Some protein surfaces offer a binder one clear kind of chemistry. This one mixes two. Greasy side chains (leucine, isoleucine, methionine) lie among several arginines, with an occasional acid nearby. A binder has to cover the oily patches without burying a charge there, and it has to answer the arginines without bringing more positive charge of its own. Which of its side chains should do which job?

The target is an AP2/ERF domain-containing protein from the archaeon Methanothrix, and the binder is a nanobody, a single antibody domain that reaches its target mainly through three loops, CDR1, CDR2 and CDR3. Nothing here was measured at the bench: the structures are computed models, and every verdict on binding comes from a score predicted for the interface. Residues are numbered straight along each chain, not by an antibody scheme.

Target sequence: MIKDLKRKARQEILVSEHLMSMDLVEANELARKLKRSSSEKDKSIRLLELRARLEDLTVYPVKMEKVVRKKKTKVYTYWYASWRNDKKVKNVYIGSASAMNYHEALIRARTLKAMFLGVDL

Starting nanobody: QVKLEESGGGLVQAGRSLRLSCAASEHLSSLYAMGWFRQAPGKERESVAVIFSSDGRTSYADSVKGRFTISRDNAKKTLYLQMNSLKPEDTAVYYCAALRYGGYLFSSWGQGTQVTVSS

This is the structural model for those sequences.
Amino acid sequence: MIKDLKRKARQEILVSEHLMSMDLVEANELARKLKRSSSEKDKSIRLLELRARLEDLTVYPVKMEKVVRKKKTKVYTYWYASWRNDKKVKNVYIGSASAMNYHEALIRARTLKAMFLGVDL
Amino acid sequence: QVKLEESGGGLVQAGRSLRLSCAASEHLSSLYAMGWFRQAPGKERESVAVIFSSDGRTSYADSVKGRFTISRDNAKKTLYLQMNSLKPEDTAVYYCAALRYGGYLFSSWGQGTQVTVSS
């Protein structure tokens, strides 16, 4: 969990700083090891927070009736996604439900959200 | 890790066109999506366009919609960005990027190619 990783990373930095204050060769090496471990946890925290932000969206179906041959109607379903961008709601067309299921639409929605937010790692 | 190399940047007058290319080290069908991003001096990198491998569908930033076209040539392992009606505000370093299946973020990036649009 992100909260637990933040706590461990903070504890590692605090211990590292204390060890460095002792000015001992063995303590300095352990301090550097803890600092590297804390840095790796910080990278993991950033990734997890980004994933949570990208997953904060809604994928929903929109049904449309269309007239086809011989004056009959057919119902088509399309996936849309929405998320908040500042104080506005962004709505984005994802694709036809005949071509992708909900899970596939969700993955594409996350990709489009990442694009619109300009995030990279 | 796929290797990406952009080319085609340069100095161009406003209103003119330029086509960027991005050569990939592997077949484009092995990548979930590819995209173009850009970064102007002093600004954060922003998305420009994306294309999805499975169905070739595209999406564009509002600022370039109708002027830019992303496309691909699978046989040449090359992604393209056709940039028409260029404006001075399109001046930026343009990056090609790829998103692998199972990934959350574009993780493979080219070195960038400079595009400068003079008025």

In the starting model, Tyr104 and Leu105 of CDR3 met the target's Arg51, Glu55 and Arg110, and Leu50 and Leu121, respectively. Tyr32 in CDR1 and Phe52, Ser54 and Asp55 in CDR2 gathered around the target's Arg108 and its neighbors. Arg45, in the framework, formed a salt bridge with the target's Asp120. This was the first parent; each mutant below is compared with the best design up to that point.

One mutant combined tyrosine 32 to histidine with leucine 99 to threonine. Tyr32 lay against the target's Ile107 and Thr111, and its side chain hydrogen-bonded to the backbone of Arg108; Leu99, in CDR3, rested on Thr111. Predicted affinity was essentially unchanged, so the parent stayed. His32 kept both neighbors and hydrogen-bonded to Thr111 instead, while Thr99 made only slight contact there. Histidine is also a polar ring, which may be why the swap was tolerated.

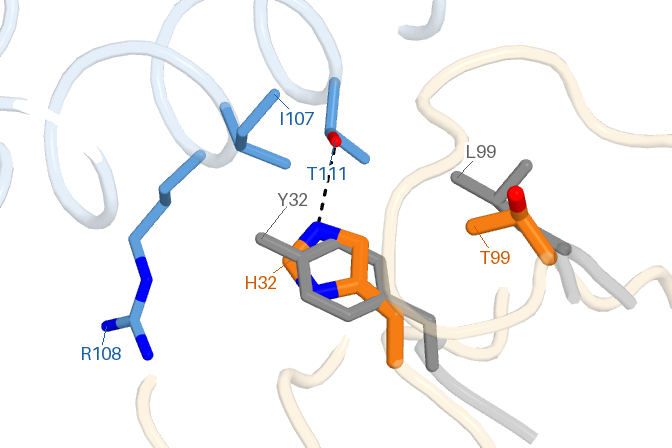
Tyrosine 32 to histidine and leucine 99 to threonine, with the old side chains in gray, the new ones in orange and the target's Ile107, Arg108 and Thr111 in blue. These views use one predicted model apiece and draw its polar contacts as dashes; only those that persist from model to model count as bonds in the text.

Next, tyrosine 32 to serine was paired with phenylalanine 106 to arginine. Phe106, in CDR3, sat against the target's Thr111. The mutant was expected to be a far weaker binder, and the parent was kept. The model gave no dependable placement, so there are no new contacts to read. A likely factor is the added positive charge on a surface already rich in arginine, but the loss of the Tyr32 ring could matter as much.

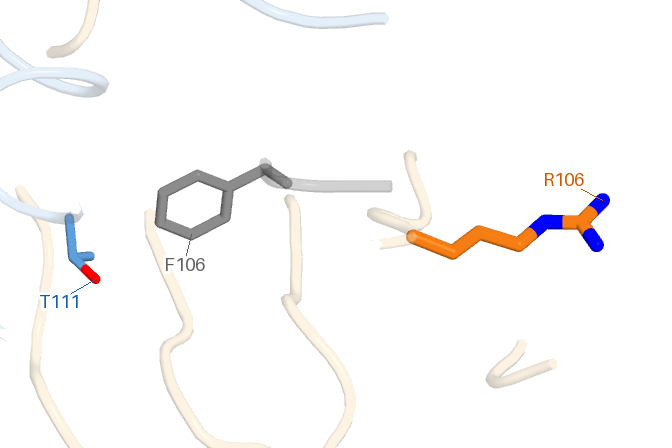
Phenylalanine 106 to arginine, laid onto the parent's pose, beside the target's Thr111.

Another pair was tyrosine 32 to phenylalanine and tyrosine 104 to aspartate. The first removes only a hydroxyl group; the second replaces a ring that touched the target's Arg51, Glu55 and Arg110 and hydrogen-bonded to the last two. The modelled interaction became far weaker, and the parent remained. No trustworthy pose emerged. Aspartate could in principle have suited the two arginines, but it gives up the ring's broad surface and brings a negative charge near Glu55, which may have cost more.

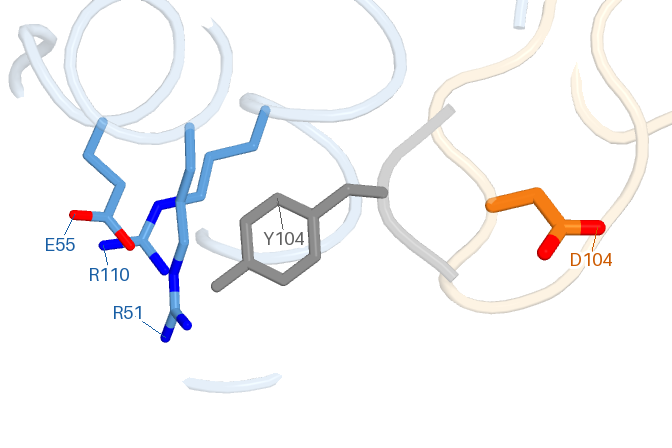
Tyrosine 104 to aspartate, near the target's Arg51, Glu55 and Arg110.

Tyrosine 32 to glutamine then came together with phenylalanine 106 to glutamate, changing the same contacts to Ile107, Arg108 and Thr111. This mutant scored far below the parent, which was retained. Again the model could not settle on a placement. Both mutations trade an aromatic ring for a polar chain, a plausible reason for the fall, though the pair cannot be separated.

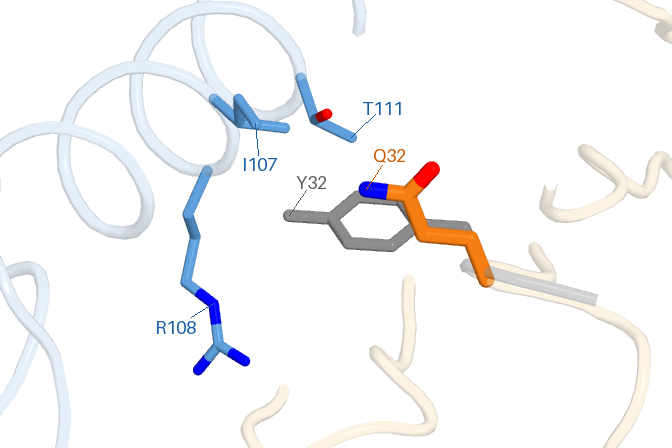
Tyrosine 32 to glutamine, laid onto the parent's pose, near the target's Ile107, Arg108 and Thr111.

In CDR2, phenylalanine 52 to glycine was joined with aspartate 55 to isoleucine. Phe52 covered the target's Arg108, Thr111 and Leu112, and Asp55 held Arg108 in a salt bridge. The combination was predicted to be very harmful, so neither mutation was kept. No reliable interface was modelled. The pair removes a large ring and the negative charge facing Arg108, and either loss could plausibly hurt.

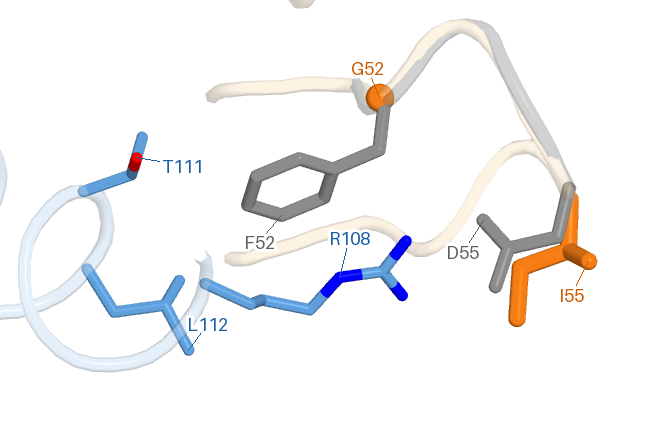
Phenylalanine 52 to glycine and aspartate 55 to isoleucine, laid onto the parent's pose, near the target's Arg108, Thr111 and Leu112.

Tyrosine 32 to leucine was tried with leucine 105 to isoleucine. Leu105 sat in a greasy spot against the target's Leu50 and Leu121. Predicted affinity dropped sharply, and the parent stood. With no dependable pose, the contacts don't explain why. Isoleucine is as oily as leucine and differs only in shape, so the loss of Tyr32's polar ring is at least as good a suspect.

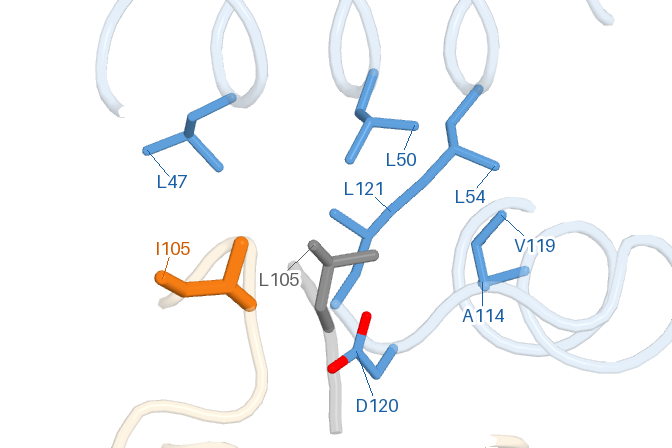
Leucine 105 to isoleucine, among target residues including Leu50, Val119 and Leu121.

A further mutant carried serine 59 to asparagine and tyrosine 104 to phenylalanine. Ser59, in CDR2, only grazed the target's Leu112, Met115 and Phe116, while Tyr104 had its contacts and hydrogen bonds at Glu55 and Arg110. This one was expected to be a clearly stronger binder, and both mutations were carried forward into a new parent. Asn59 now lay against Leu112 and Phe116, and Phe104 covered Leu50, Arg51 and Leu54. The hydrogen bonds at 104 were gone, but a purely oily ring may suit the leucines better. How much each mutation contributed is unknown.

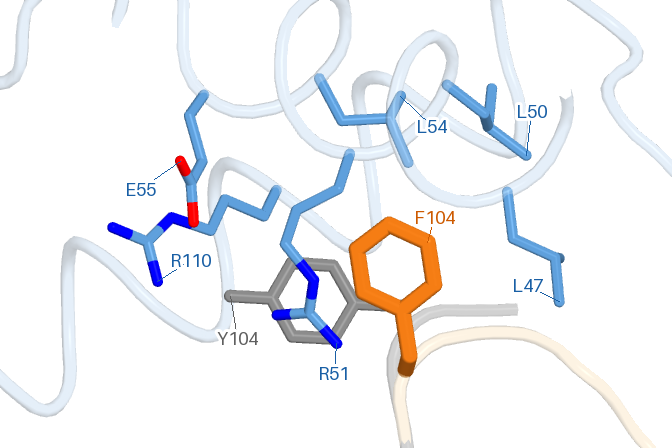
Tyrosine 104 to phenylalanine, near target residues including Leu50, Arg51, Leu54 and Glu55.

On this parent, phenylalanine 104 to histidine was combined with leucine 105 to serine. Phe104 touched the target's Leu50, Arg51 and Leu54, and Leu105 touched Leu50, Val119 and Leu121. The modelled interaction was far weaker, and the parent held. No steady pose came out. Two neighboring oily side chains had become more polar against a leucine-rich patch, which probably left it poorly covered.

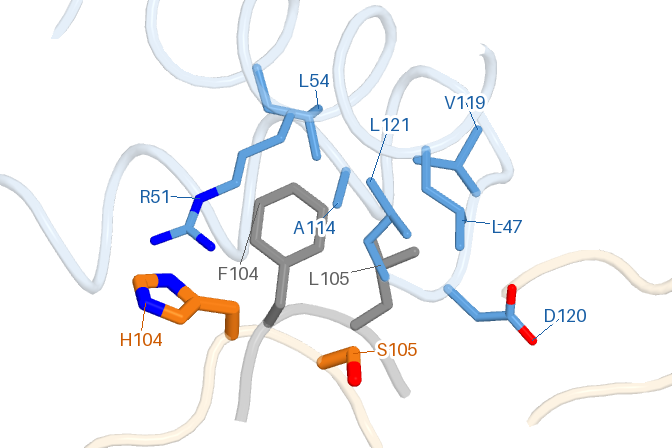
Phenylalanine 104 to histidine and leucine 105 to serine, near target residues including Arg51, Leu54, Val119 and Leu121.

Tyrosine 32 to arginine was paired with aspartate 55 to glutamine. In this parent Tyr32 rested on the target's Ile107, and Asp55 still formed its salt bridge with Arg108. The mutant scored plainly below the parent, so it was dropped. The nanobody sat differently on the target: Arg32 only brushed His103 and Ile107, and Gln55 found no lasting partner. Glutamine carries no charge, so it could not replace the salt bridge, and Arg32 added one more positive charge to a basic surface.

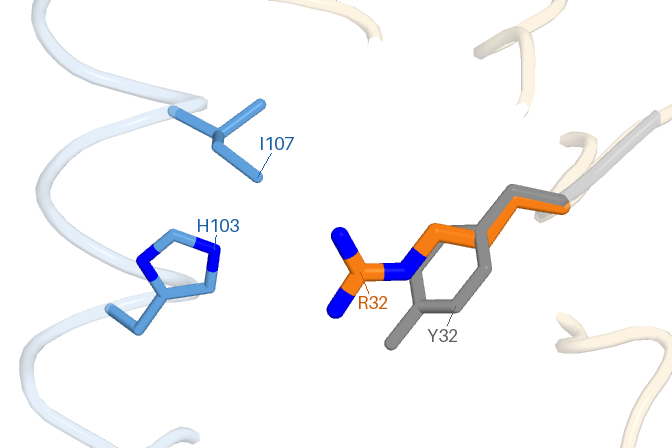
Tyrosine 32 to arginine, with the parent laid onto the mutant's pose, near the target's His103 and Ile107.

Valine 50 to phenylalanine, in CDR2, came with leucine 99 to glutamate. Val50 sat against the target's Met115 and Leu99 against Thr111. Predicted affinity fell heavily, and the parent was unchanged. No contacts could be read from the model. A bulkier ring at 50 may not fit, or a charge at 99 may be poorly placed; the result does not say which.

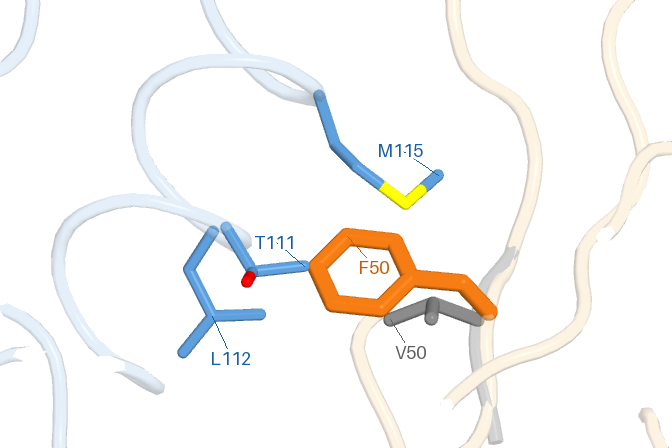
Valine 50 to phenylalanine, laid onto the parent's pose, near the target's Thr111, Leu112 and Met115.

Tyrosine 32 to alanine was then joined with phenylalanine 104 to glutamine, affecting the contact with Ile107 and those with Leu50, Arg51 and Leu54. The pair was predicted to be severely harmful, and the parent was kept. The modelled interface was not dependable. Two rings had been lost at once, and with them, presumably, much of the oily surface.

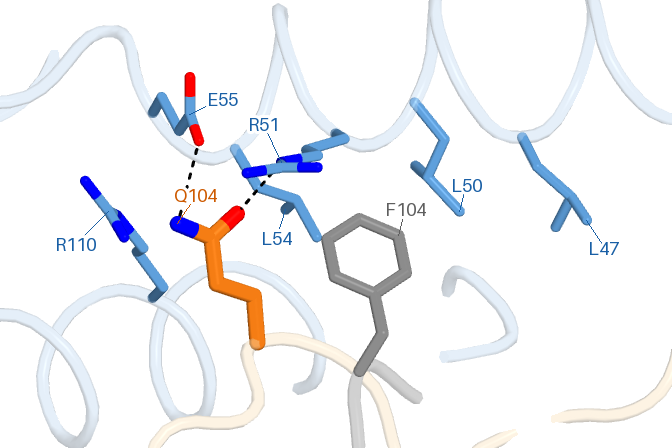
Phenylalanine 104 to glutamine, near target residues including Leu50, Arg51 and Leu54.

Phenylalanine 104 to lysine was tested with phenylalanine 106 to tyrosine. Phe106 was by now making only light contact with the target's Thr111, Met115 and Leu121. The mutant was expected to bind far more weakly, leaving the parent in place. No clear pose resulted. Lysine puts a positive charge beside Arg51 and Arg110, a likely source of trouble, although the change at 106 cannot be ruled out.

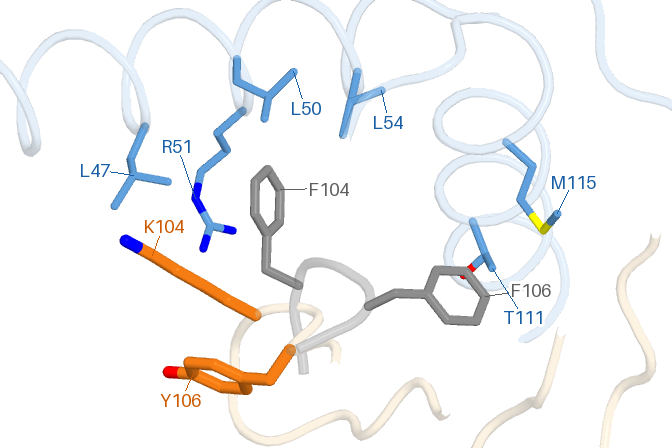
Phenylalanine 104 to lysine and phenylalanine 106 to tyrosine, laid onto the parent's pose, near target residues including Leu50, Arg51, Leu54 and Met115.

Arginine 57 to leucine, in CDR2, was combined with phenylalanine 104 to tryptophan. Arg57 lay on the target's Tyr93 but close to the like charge of Arg108. The modelled interaction grew clearly stronger, and both mutations passed into the new parent. Leu57 touched Tyr93, Ile94 and Arg108, while Trp104 reached Arg51, Leu54, Glu55 and Arg110. The likely reason is more oily and aromatic surface with one less positive charge near Arg108, though the two effects were not separated.

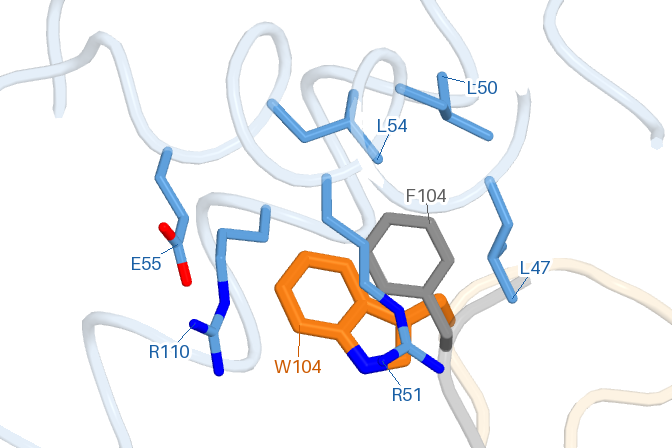
Phenylalanine 104 to tryptophan, near target residues including Arg51, Leu54, Glu55 and Arg110.

Tryptophan 104 to glutamine was paired with phenylalanine 106 to isoleucine; Phe106 now sat against the target's Met115. The mutant was predicted to be a plainly weaker binder, and the parent stayed. Neither new side chain held a steady contact. Tyr32 also lost Ile107 and Leu105 lost Leu50, while Asn59 gained Phe116. Losing two aromatic rings probably loosened this whole side of the interface.

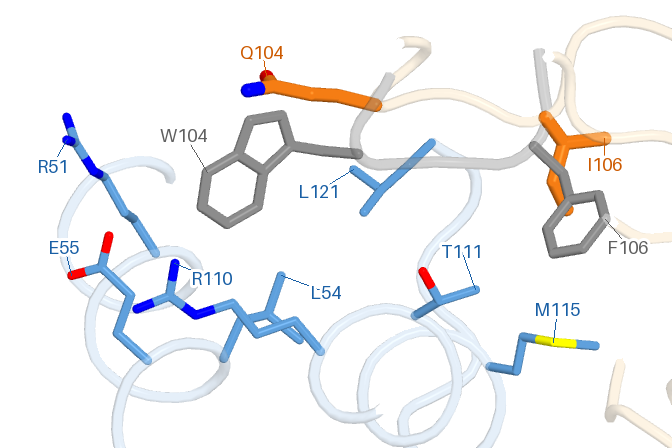
Tryptophan 104 to glutamine and phenylalanine 106 to isoleucine, near target residues including Arg51, Glu55, Arg110 and Met115.

Leucine 57 to phenylalanine came with leucine 105 to phenylalanine. Leu57 touched Tyr93, Ile94 and Arg108, and Leu105 touched Leu50 and Leu121. The pair was predicted to be harmless, with no real change, so the parent was not replaced. Phe57 kept the same three neighbors, and Phe105 spread over Leu47, Leu50, Leu54, Val119 and Leu121. The contacts don't explain why this wider reach brought no predicted gain.

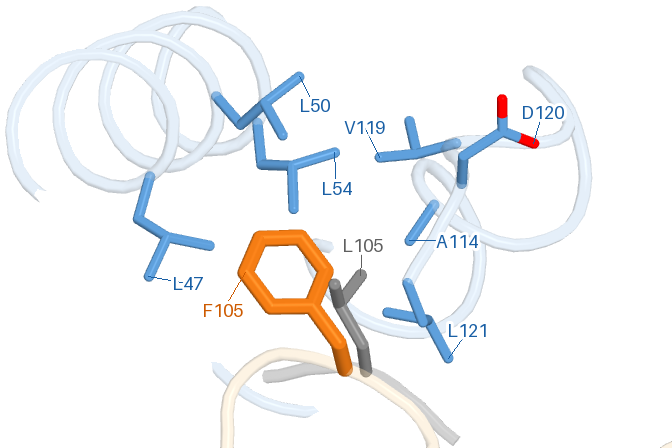
Leucine 105 to phenylalanine, near target residues including Leu47, Leu50, Val119 and Leu121.

Aspartate 55 to glutamine appeared again, this time with tryptophan 104 to valine. These positions held the salt bridge to Arg108 and the contacts with Arg51, Leu54, Glu55 and Arg110. The mutant scored far below the parent, which stayed. Gln55 made only faint contact with Ala99 and Val104 with Leu54. Ser54 still hydrogen-bonded to Arg108, but through its backbone instead of its side chain. Valine is oily yet small, so lost size at 104 and lost charge at 55 are both plausible causes.

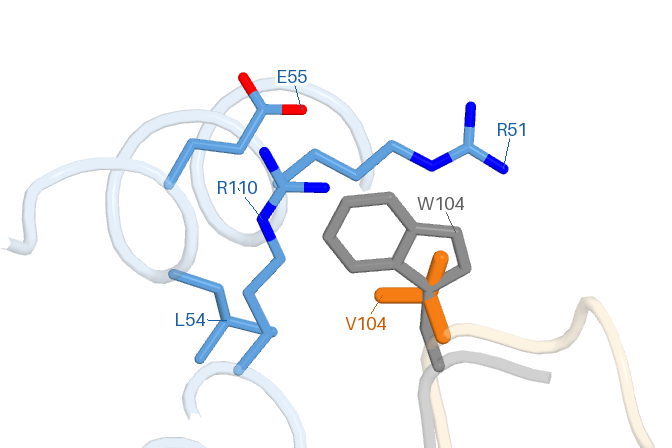
Tryptophan 104 to valine, near the target's Arg51, Leu54, Glu55 and Arg110.

The best design overall was therefore the parent carrying asparagine 59, leucine 57 and tryptophan 104. It is predicted to bind far more strongly than the starting nanobody, with moderate confidence in the modelled interface.

Final nanobody: QVKLEESGGGLVQAGRSLRLSCAASEHLSSLYAMGWFRQAPGKERESVAVIFSSDGLTNYADSVKGRFTISRDNAKKTLYLQMNSLKPEDTAVYYCAALRYGGWLFSSWGQGTQVTVSS

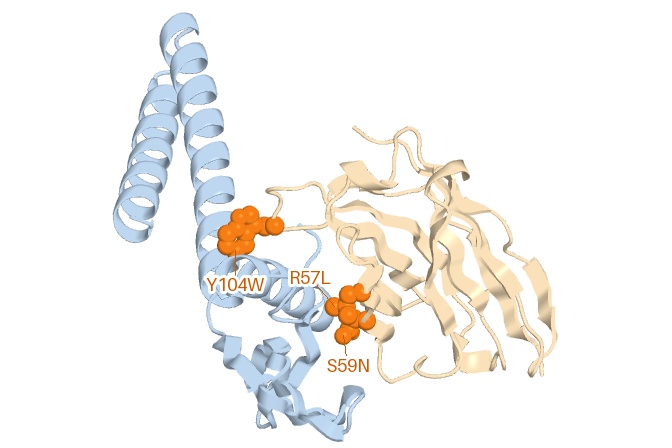
The whole final complex, with the target in pale blue, the nanobody in pale orange and the side chains that differ from the start as orange spheres.

What does this target want from a binder? The predictions favor a large aromatic side chain at position 104, facing the target's Arg51, Leu54, Glu55 and Arg110. Phenylalanine and then tryptophan appeared in the improved designs, while aspartate, histidine, glutamine, lysine and valine all came with losses. Every one of those changes had a partner, so this is a strong pattern and not proof.

Beside it, position 105 favors an oily side chain against Leu50 and Leu121: leucine and phenylalanine scored alike, while serine and isoleucine fell in company with other changes. Position 106 is best left as phenylalanine, since no replacement held up, though none was tested alone.

Around Arg108, the predictions favor keeping Asp55 for its negative charge and Phe52 for its bulk. Position 57 suits an oily side chain, leucine or phenylalanine, better than another arginine. Position 32 seems to want a polar ring: histidine was tolerated, while every other replacement, even phenylalanine, came with a loss. Asn59 is a reasonable choice near Leu112, but its own share of the gain is unknown.

Above all, the predictions advise against adding positive charge to this arginine-rich surface, putting small or polar side chains where the leucines need cover, and giving up the acid that answers Arg108.